# A nanobody interface with a Streptomyces peptidoglycan binding-like domain

The starting design is a nanobody that sets its three CDR loops and part of its framework against a largely helical surface of a Streptomyces peptidoglycan binding-like domain-containing protein. All structures and binding changes described here are computational predictions, not observations.

Target sequence: MTYRSHLAAVLTTVALVGGTLATAGPAQAAPNVPNISKGSGNRAGVLCVQRGVNNWAQRTGQGRPLVEDKLFGSKTEAWVKKFQRASRLSVDGIVGKNTGNSILDNLTNDGTWRSACYGYIPSTRR

Starting nanobody: QVQLQESGGGLVQAGGSLRLSCAASGNTDYLRLLGWYRQAPGKEREFVAAINLGGNTDYADSVKGRFTISRDNAKNTVYLQMNSLKPEDTAVYYCASILYDYWGQGTQVTVSS

Here is the predicted structure of the unmutated complex.
């Protein structure tokens, strides 16, 4: 008879303990969106970044500096860096989960853009 | 894929009103954020208004209080009611699936003084 039965029992025990603790009820998962940066092909995400930065800039008296063209170029990168600095984030021009959280926070005033953008922006928001 | 077809453009005197319609069809994922952009001669295409599936709206500052966007989800149709029209509202108006690069053919709105 084969020895594989004992290994399967061990693997099953480990998987069951880990899996069952995470299923106490339906929980919204954060979107699994890759980082957005210069040259990104995530056109919807880039639009959402540009609008969030523009909303922040407008609220802080800087107008709306970005053309919302879905193209993450040098001007978008420069303004993401300004946004990151003002938001006390790492100033790298890359929209990861922390910058994405702040972008979504700048899309929440009317809810129109935040709900549509949620799935296109890296974030830890639920 | 999404198909967008505008209607309701035309010539109107300043102070007048027009109502644009946009019939949308296709994959409902692309219909979650619909709206209007416009392009005047010699200018870049600019945002006018947006509406999501829940009926939340957003407007460019230049049209707030004069334009109203609405949608009929049963007909997949978006409307732009344009009141108190000004000559600077003269443009080709495009219906858009805003997060995607789907656009209608455009409808001309001309506001005479």

Numbering is sequential along each chain and follows no antibody scheme. Binder residues L33, F47, D58 and I98 surround target W113, with D58 also forming a salt bridge to target R51. CDR2 runs alongside target T112. In CDR3, L99 and Y100 rest against target Y120, while D101 pairs with target R43 and K70.

## The charged contacts and CDR3

Design 1 changes L to I at position 33 and D to R at position 58, and predicted affinity falls sharply. The model cannot place this nanobody reliably. Arginine puts a positive charge where the CDR2 aspartate pairs with target R51, so repulsion is plausible, although the reshaped CDR1 side chain may contribute.

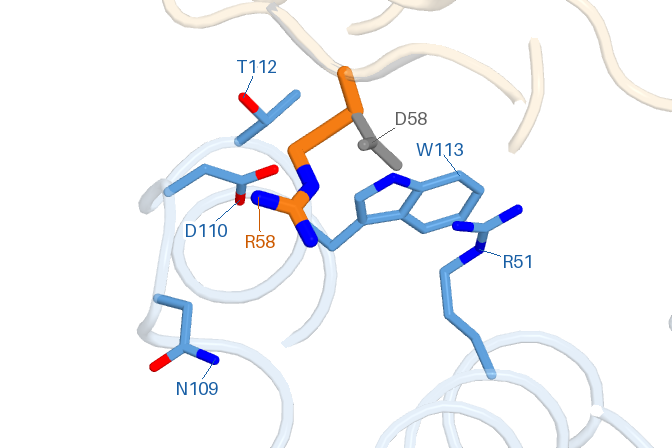
D to R at position 58, overlaid on the parent's pose near target R51, D110 and W113, with the old side chain gray, the new one orange and target residues blue. Throughout, dashed lines are the polar contacts of just the one model drawn; the discussion ignores those that don't recur across predictions.

Design 2, with Y to W at position 100 and D to E at position 101, lowers predicted affinity greatly. Tryptophan still lies against target Y120 but loses tyrosine's hydrogen bond, and glutamate pairs with target R43 but not K70. Either loss may outweigh a new hydrogen bond from binder N52 to the target T112 backbone.

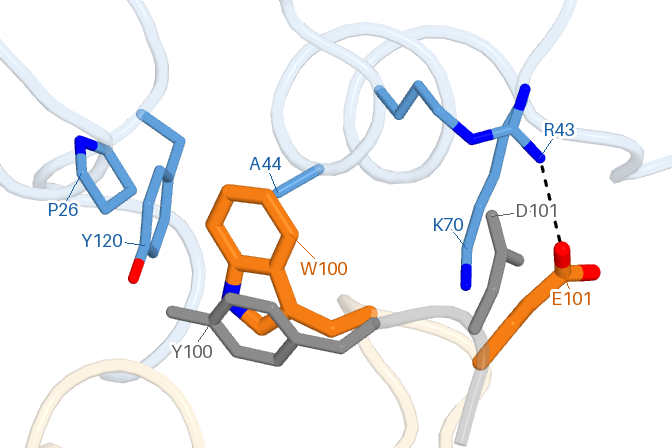
Y to W at position 100 and D to E at position 101, with target R43, K70 and Y120.

Design 3 combines Y to N at position 30, R to N at position 32 and L to M at position 99; predicted affinity falls steeply. Methionine keeps leucine's contacts with target A44, A116 and Y120 and adds L47, C48 and W113. The two CDR1 positions hardly engage the target before or after, so the contacts leave the fall unexplained.

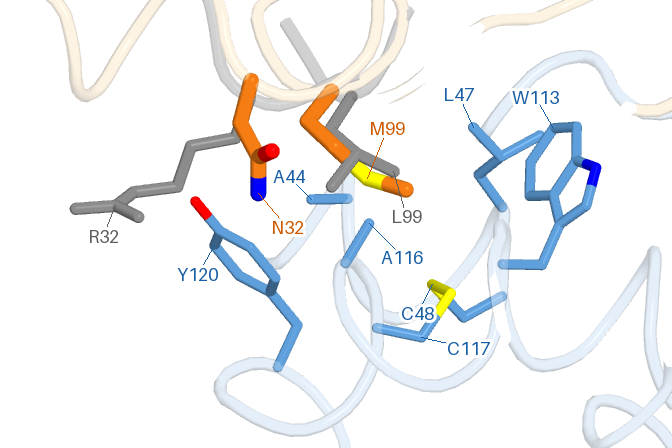
L to M at position 99 and R to N at position 32, with target C48, W113, A116 and Y120.

In design 4, I to W at position 98 alone causes a large fall in predicted affinity. The parent's isoleucine touches target W113 while its backbone hydrogen-bonds to target K70. No dependable binding mode emerges with tryptophan, perhaps because its rings are too bulky.

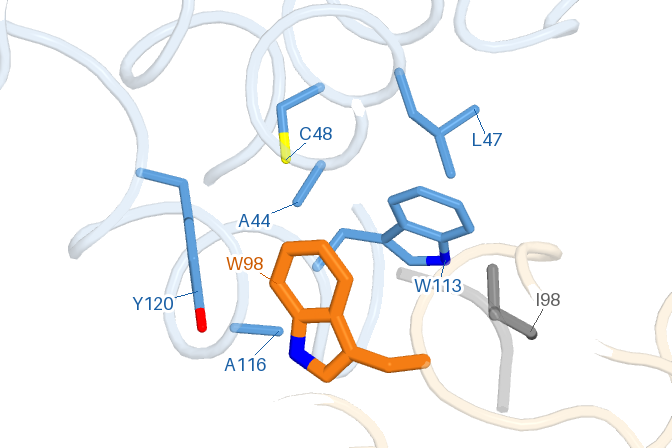
I to W at position 98, with target L47, W113 and Y120.

Design 5 substitutes I to T at position 98, and predicted affinity again drops heavily, leaving the placement uncertain. Threonine is branched like isoleucine but smaller and polar, which suggests that nonpolar surface matters beside target W113 as well as size.

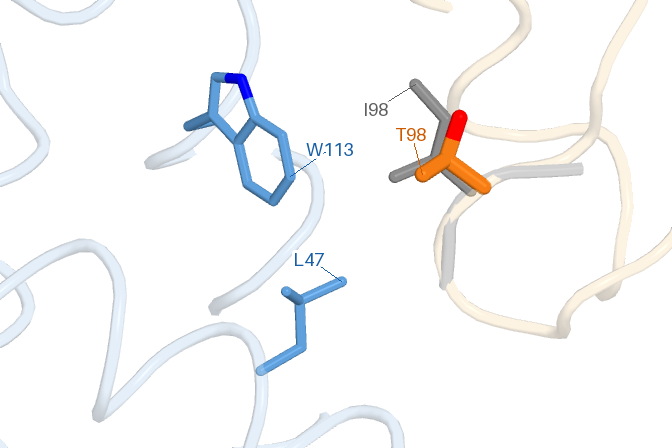
I to T at position 98, with target L47 and W113.

## CDR2 along target T112

Design 6 pairs T to Y at position 57 with D to E at position 58, and predicted affinity falls far below the parent's. No reliable pose remains. A ring at 57 could disturb the backbone hydrogen bond to target T112, or the longer acid could fit poorly between target R51 and W113.

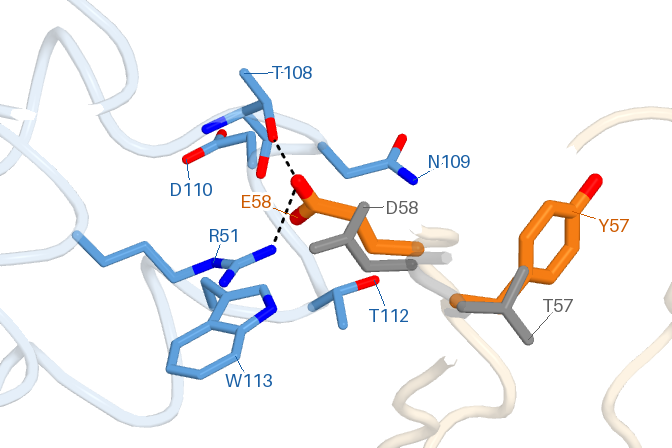
T to Y at position 57 and D to E at position 58, with target R51, T112 and W113.

With T to I at position 57 and D to N at position 58, design 7 also loses much predicted affinity. Its binding geometry is unresolved. Asparagine has aspartate's size but cannot form the salt bridge to target R51, a possible cause that is inseparable from the neighbouring substitution.

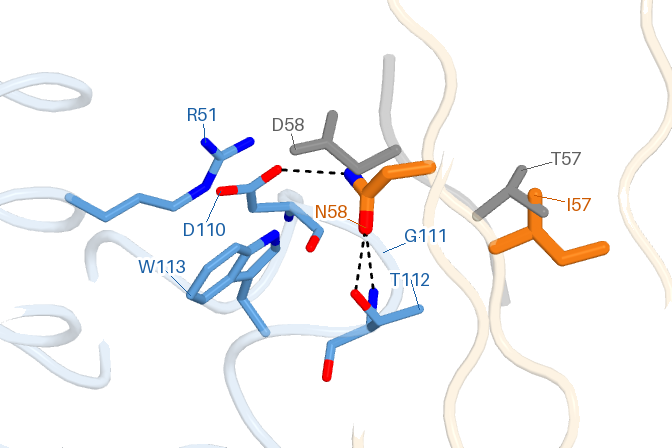
T to I at position 57 and D to N at position 58, with target R51, T112 and W113.

Design 8 carries D to E at position 58 and Y to L at position 100; predicted affinity falls sharply. Glutamate retains the target R51 salt bridge and W113 hydrogen bond, but stops packing against T112 and W113 and approaches the like-charged target D110. Binder F47 also loses contact with target W113, and leucine cannot hydrogen-bond to target Y120. Looser packing and repulsion may both contribute.

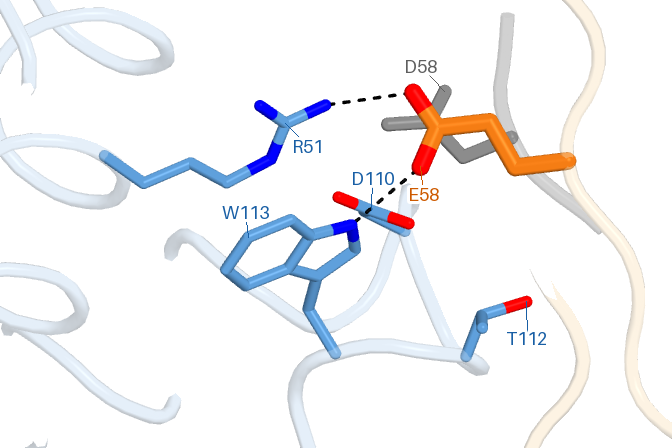
D to E at position 58, with target R51, D110, T112 and W113.

Design 9 introduces L to V at position 33 and N to L at position 56, with a steep fall in predicted affinity. The model settles on no convincing arrangement. Valine may be too short to reach target W113 and A116, while leucine replaces a polar residue that lies against target T112.

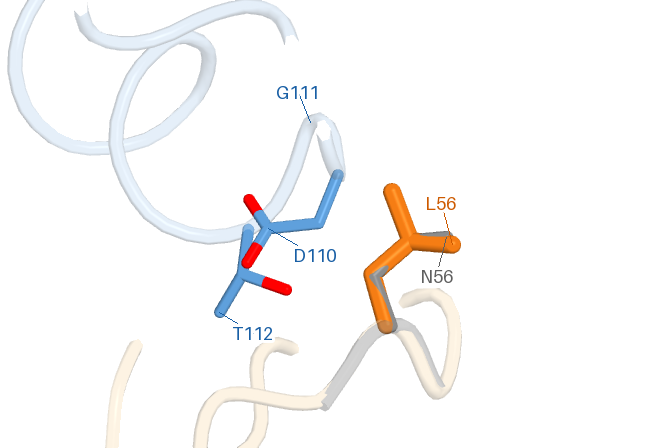
N to L at position 56, overlaid on the parent's pose beside target D110, G111 and T112.

Design 10 changes R to N at position 32 and T to A at position 57, and predicted affinity rises. Position 32 still makes no lasting contact, and alanine preserves the backbone hydrogen bond to target T112, which needs no particular side chain. Binder A50 now meets target W113, possibly reflecting a closer CDR2 fit, though neither substitution is isolated. This design becomes the parent.

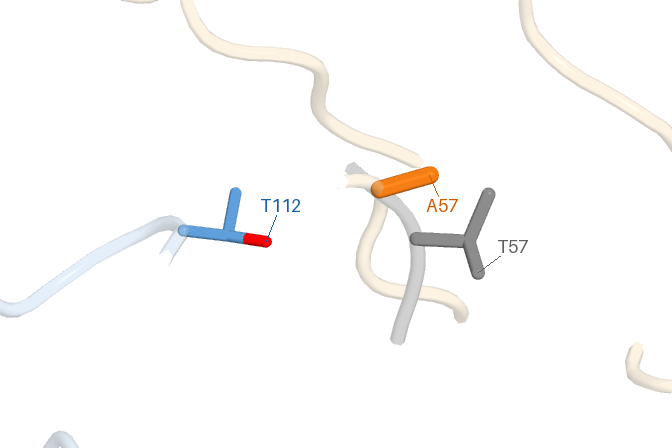
T to A at position 57, with target T112.

## The hydrophobic patch and its periphery

Design 11 combines L to I at position 53, L to M at position 99 and Y to E at position 100; predicted affinity rises, and all three are carried forward. Position 53 has no stable target contact, and glutamate only grazes target Y120, losing tyrosine's hydrogen bond. Flexible methionine adds target C48 and W113 to leucine's contacts, which may compensate. Design 3 also contains this methionine, however, so its wider reach does not ensure a gain.

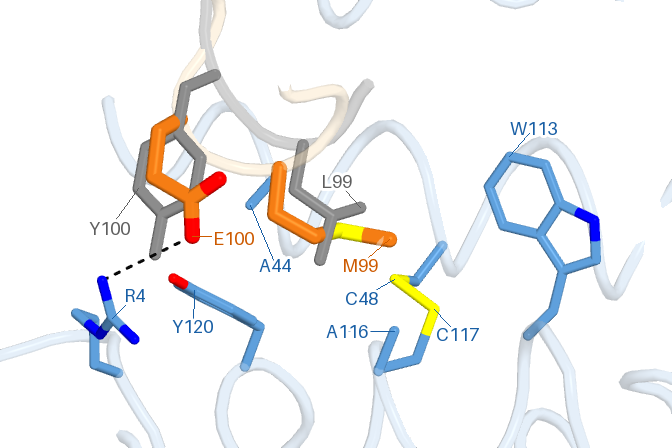
L to M at position 99 and Y to E at position 100, with target C48, W113 and Y120.

In design 12, D to S at position 29 raises predicted affinity, giving a new parent. Neither side chain engages the target steadily, so removing this CDR1 charge presumably acts indirectly. Binder L33 gains contact with target T112, and framework E44 with target V67. Meanwhile binder A50 draws back from target W113, and binder N52 and N56 lose hydrogen bonds to target S115 and T112, respectively.

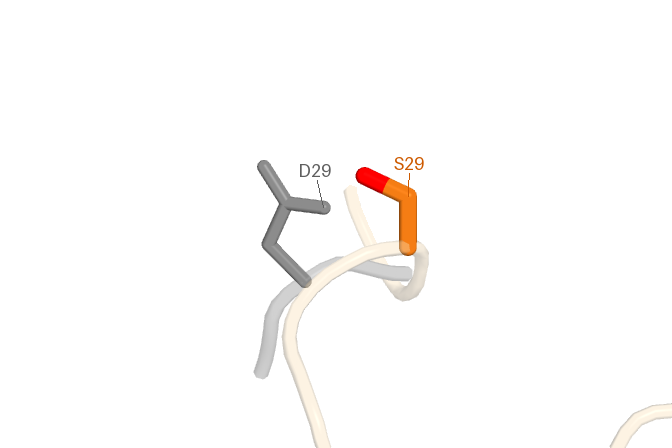
D to S at position 29, with the old binder overlaid on the new pose and no target residue near enough to draw.

Design 13 makes L to F at position 33 and I to F at position 98, and predicted affinity drops greatly. The nanobody adopts a different pose. F33 leaves target T112 and W113, touching S115 and A116, while F98 loses the backbone bond to target K70 and covers much of the patch that M99 occupies in the parent. The two rings together may be too large for the original arrangement.

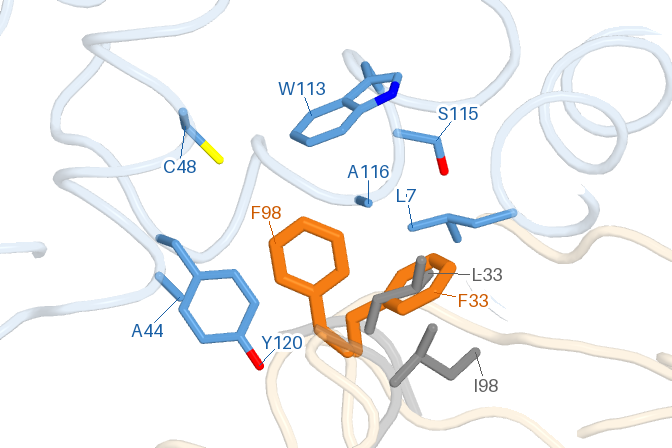
L to F at position 33 and I to F at position 98, with the old binder overlaid on the new pose near target W113, A116 and Y120.

Design 14 has I to V at position 98, M to I at position 99 and D to S at position 101; predicted affinity falls heavily. No trustworthy pose results. The shorter hydrophobic side chains may underfill the patch around target W113, and neutral serine cannot form salt bridges with target R43 and K70.

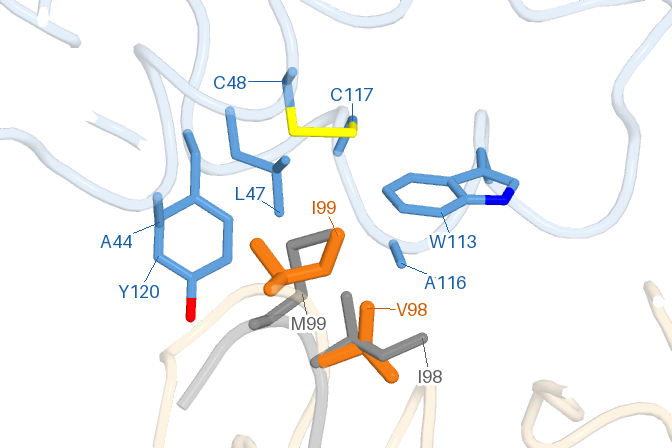
I to V at position 98 and M to I at position 99, with target C48, W113 and Y120.

## The salt bridges and the surroundings of target W113

Design 15 isolates D to E at position 101, and predicted affinity falls. Both salt bridges to target R43 and K70 persist and CDR2 regains some contacts, but binder I98 loses its backbone hydrogen bond to K70. As in design 2, the longer acid seems to disturb how CDR3 holds this lysine.

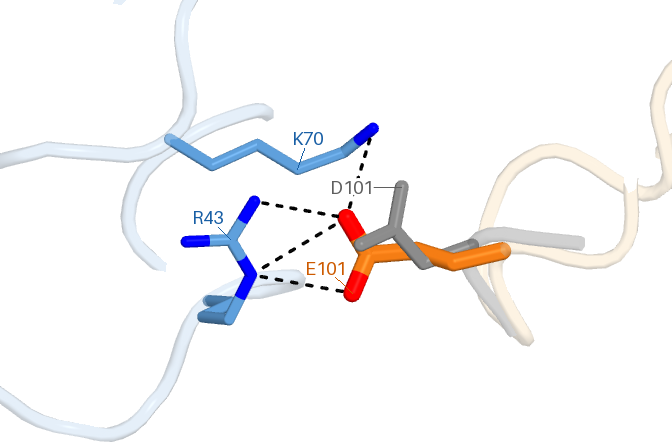
D to E at position 101, with target R43 and K70.

Design 16 joins D to T at position 58 with I to F at position 98, and predicted affinity falls sharply. Phenylalanine preserves isoleucine's contacts here. Threonine keeps the hydrogen bond to target W113 but gives up the R51 salt bridge and T112 packing. The missing charge is the likelier cause, despite relief from target D110 repulsion and new packing by binder A50 and N52.

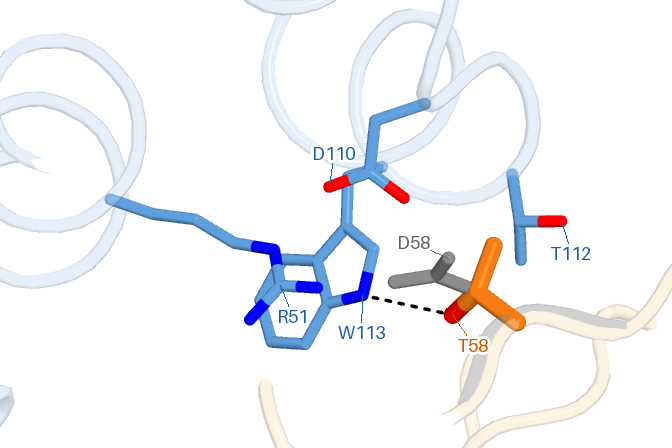
D to T at position 58, with the old binder overlaid on the new pose near target R51, D110, T112 and W113.

In design 17, A to P at position 50 produces a large fall in predicted affinity. Proline presses against target W113, which alanine only brushes, and binder M99 gains target C117, while binder L33 loses target T112. These contacts hardly explain the fall; proline may strain the backbone at the base of CDR2.

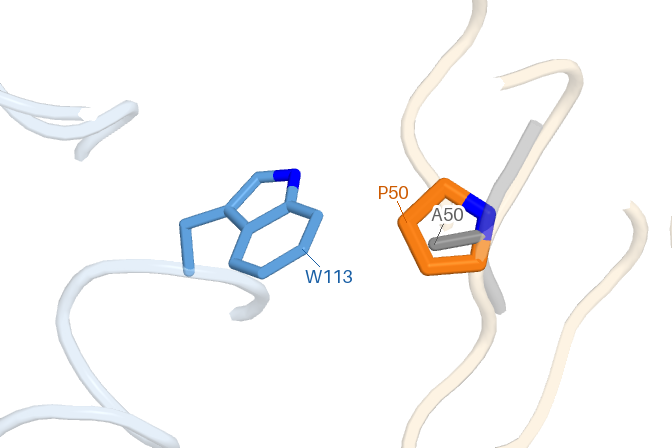
A to P at position 50, with target W113.

## The interface as a whole

Design 12 is the best overall, with a confidently modelled interface and predicted affinity far above the start. It carries S29, N32, I53, A57, M99 and E100.

Final nanobody: QVQLQESGGGLVQAGGSLRLSCAASGNTSYLNLLGWYRQAPGKEREFVAAINIGGNADYADSVKGRFTISRDNAKNTVYLQMNSLKPEDTAVYYCASIMEDYWGQGTQVTVSS

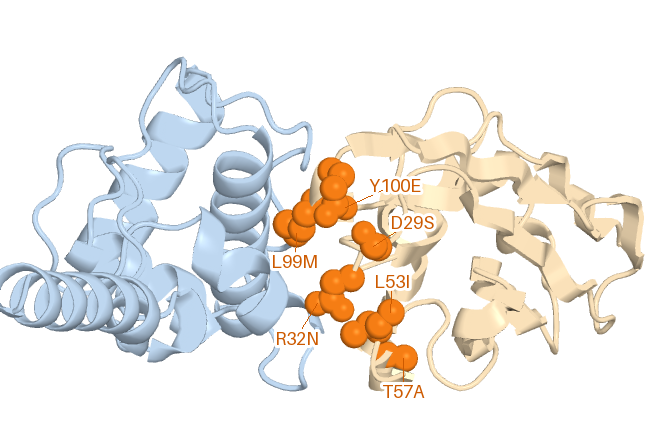
The final complex, with the target pale blue, the binder pale orange and side chains that differ from the start as orange spheres.

The predictions favor a hydrophobic centre flanked by short acids. Binder L33, F47 and I98 enclose target W113, and flexible M99 spans the patch from target C48 to Y120. Aspartate at 58 suits target R51 and W113, although it is never varied alone, and aspartate at 101 suits target R43 and K70 better than glutamate. Position 57 binds through its backbone and can be small, while serine is preferred to aspartate at 29. The predictions disfavor lengthening or neutralizing either interface aspartate, a positive charge at 58, a very bulky or polar residue at 98, and proline at 50, even though it adds contacts.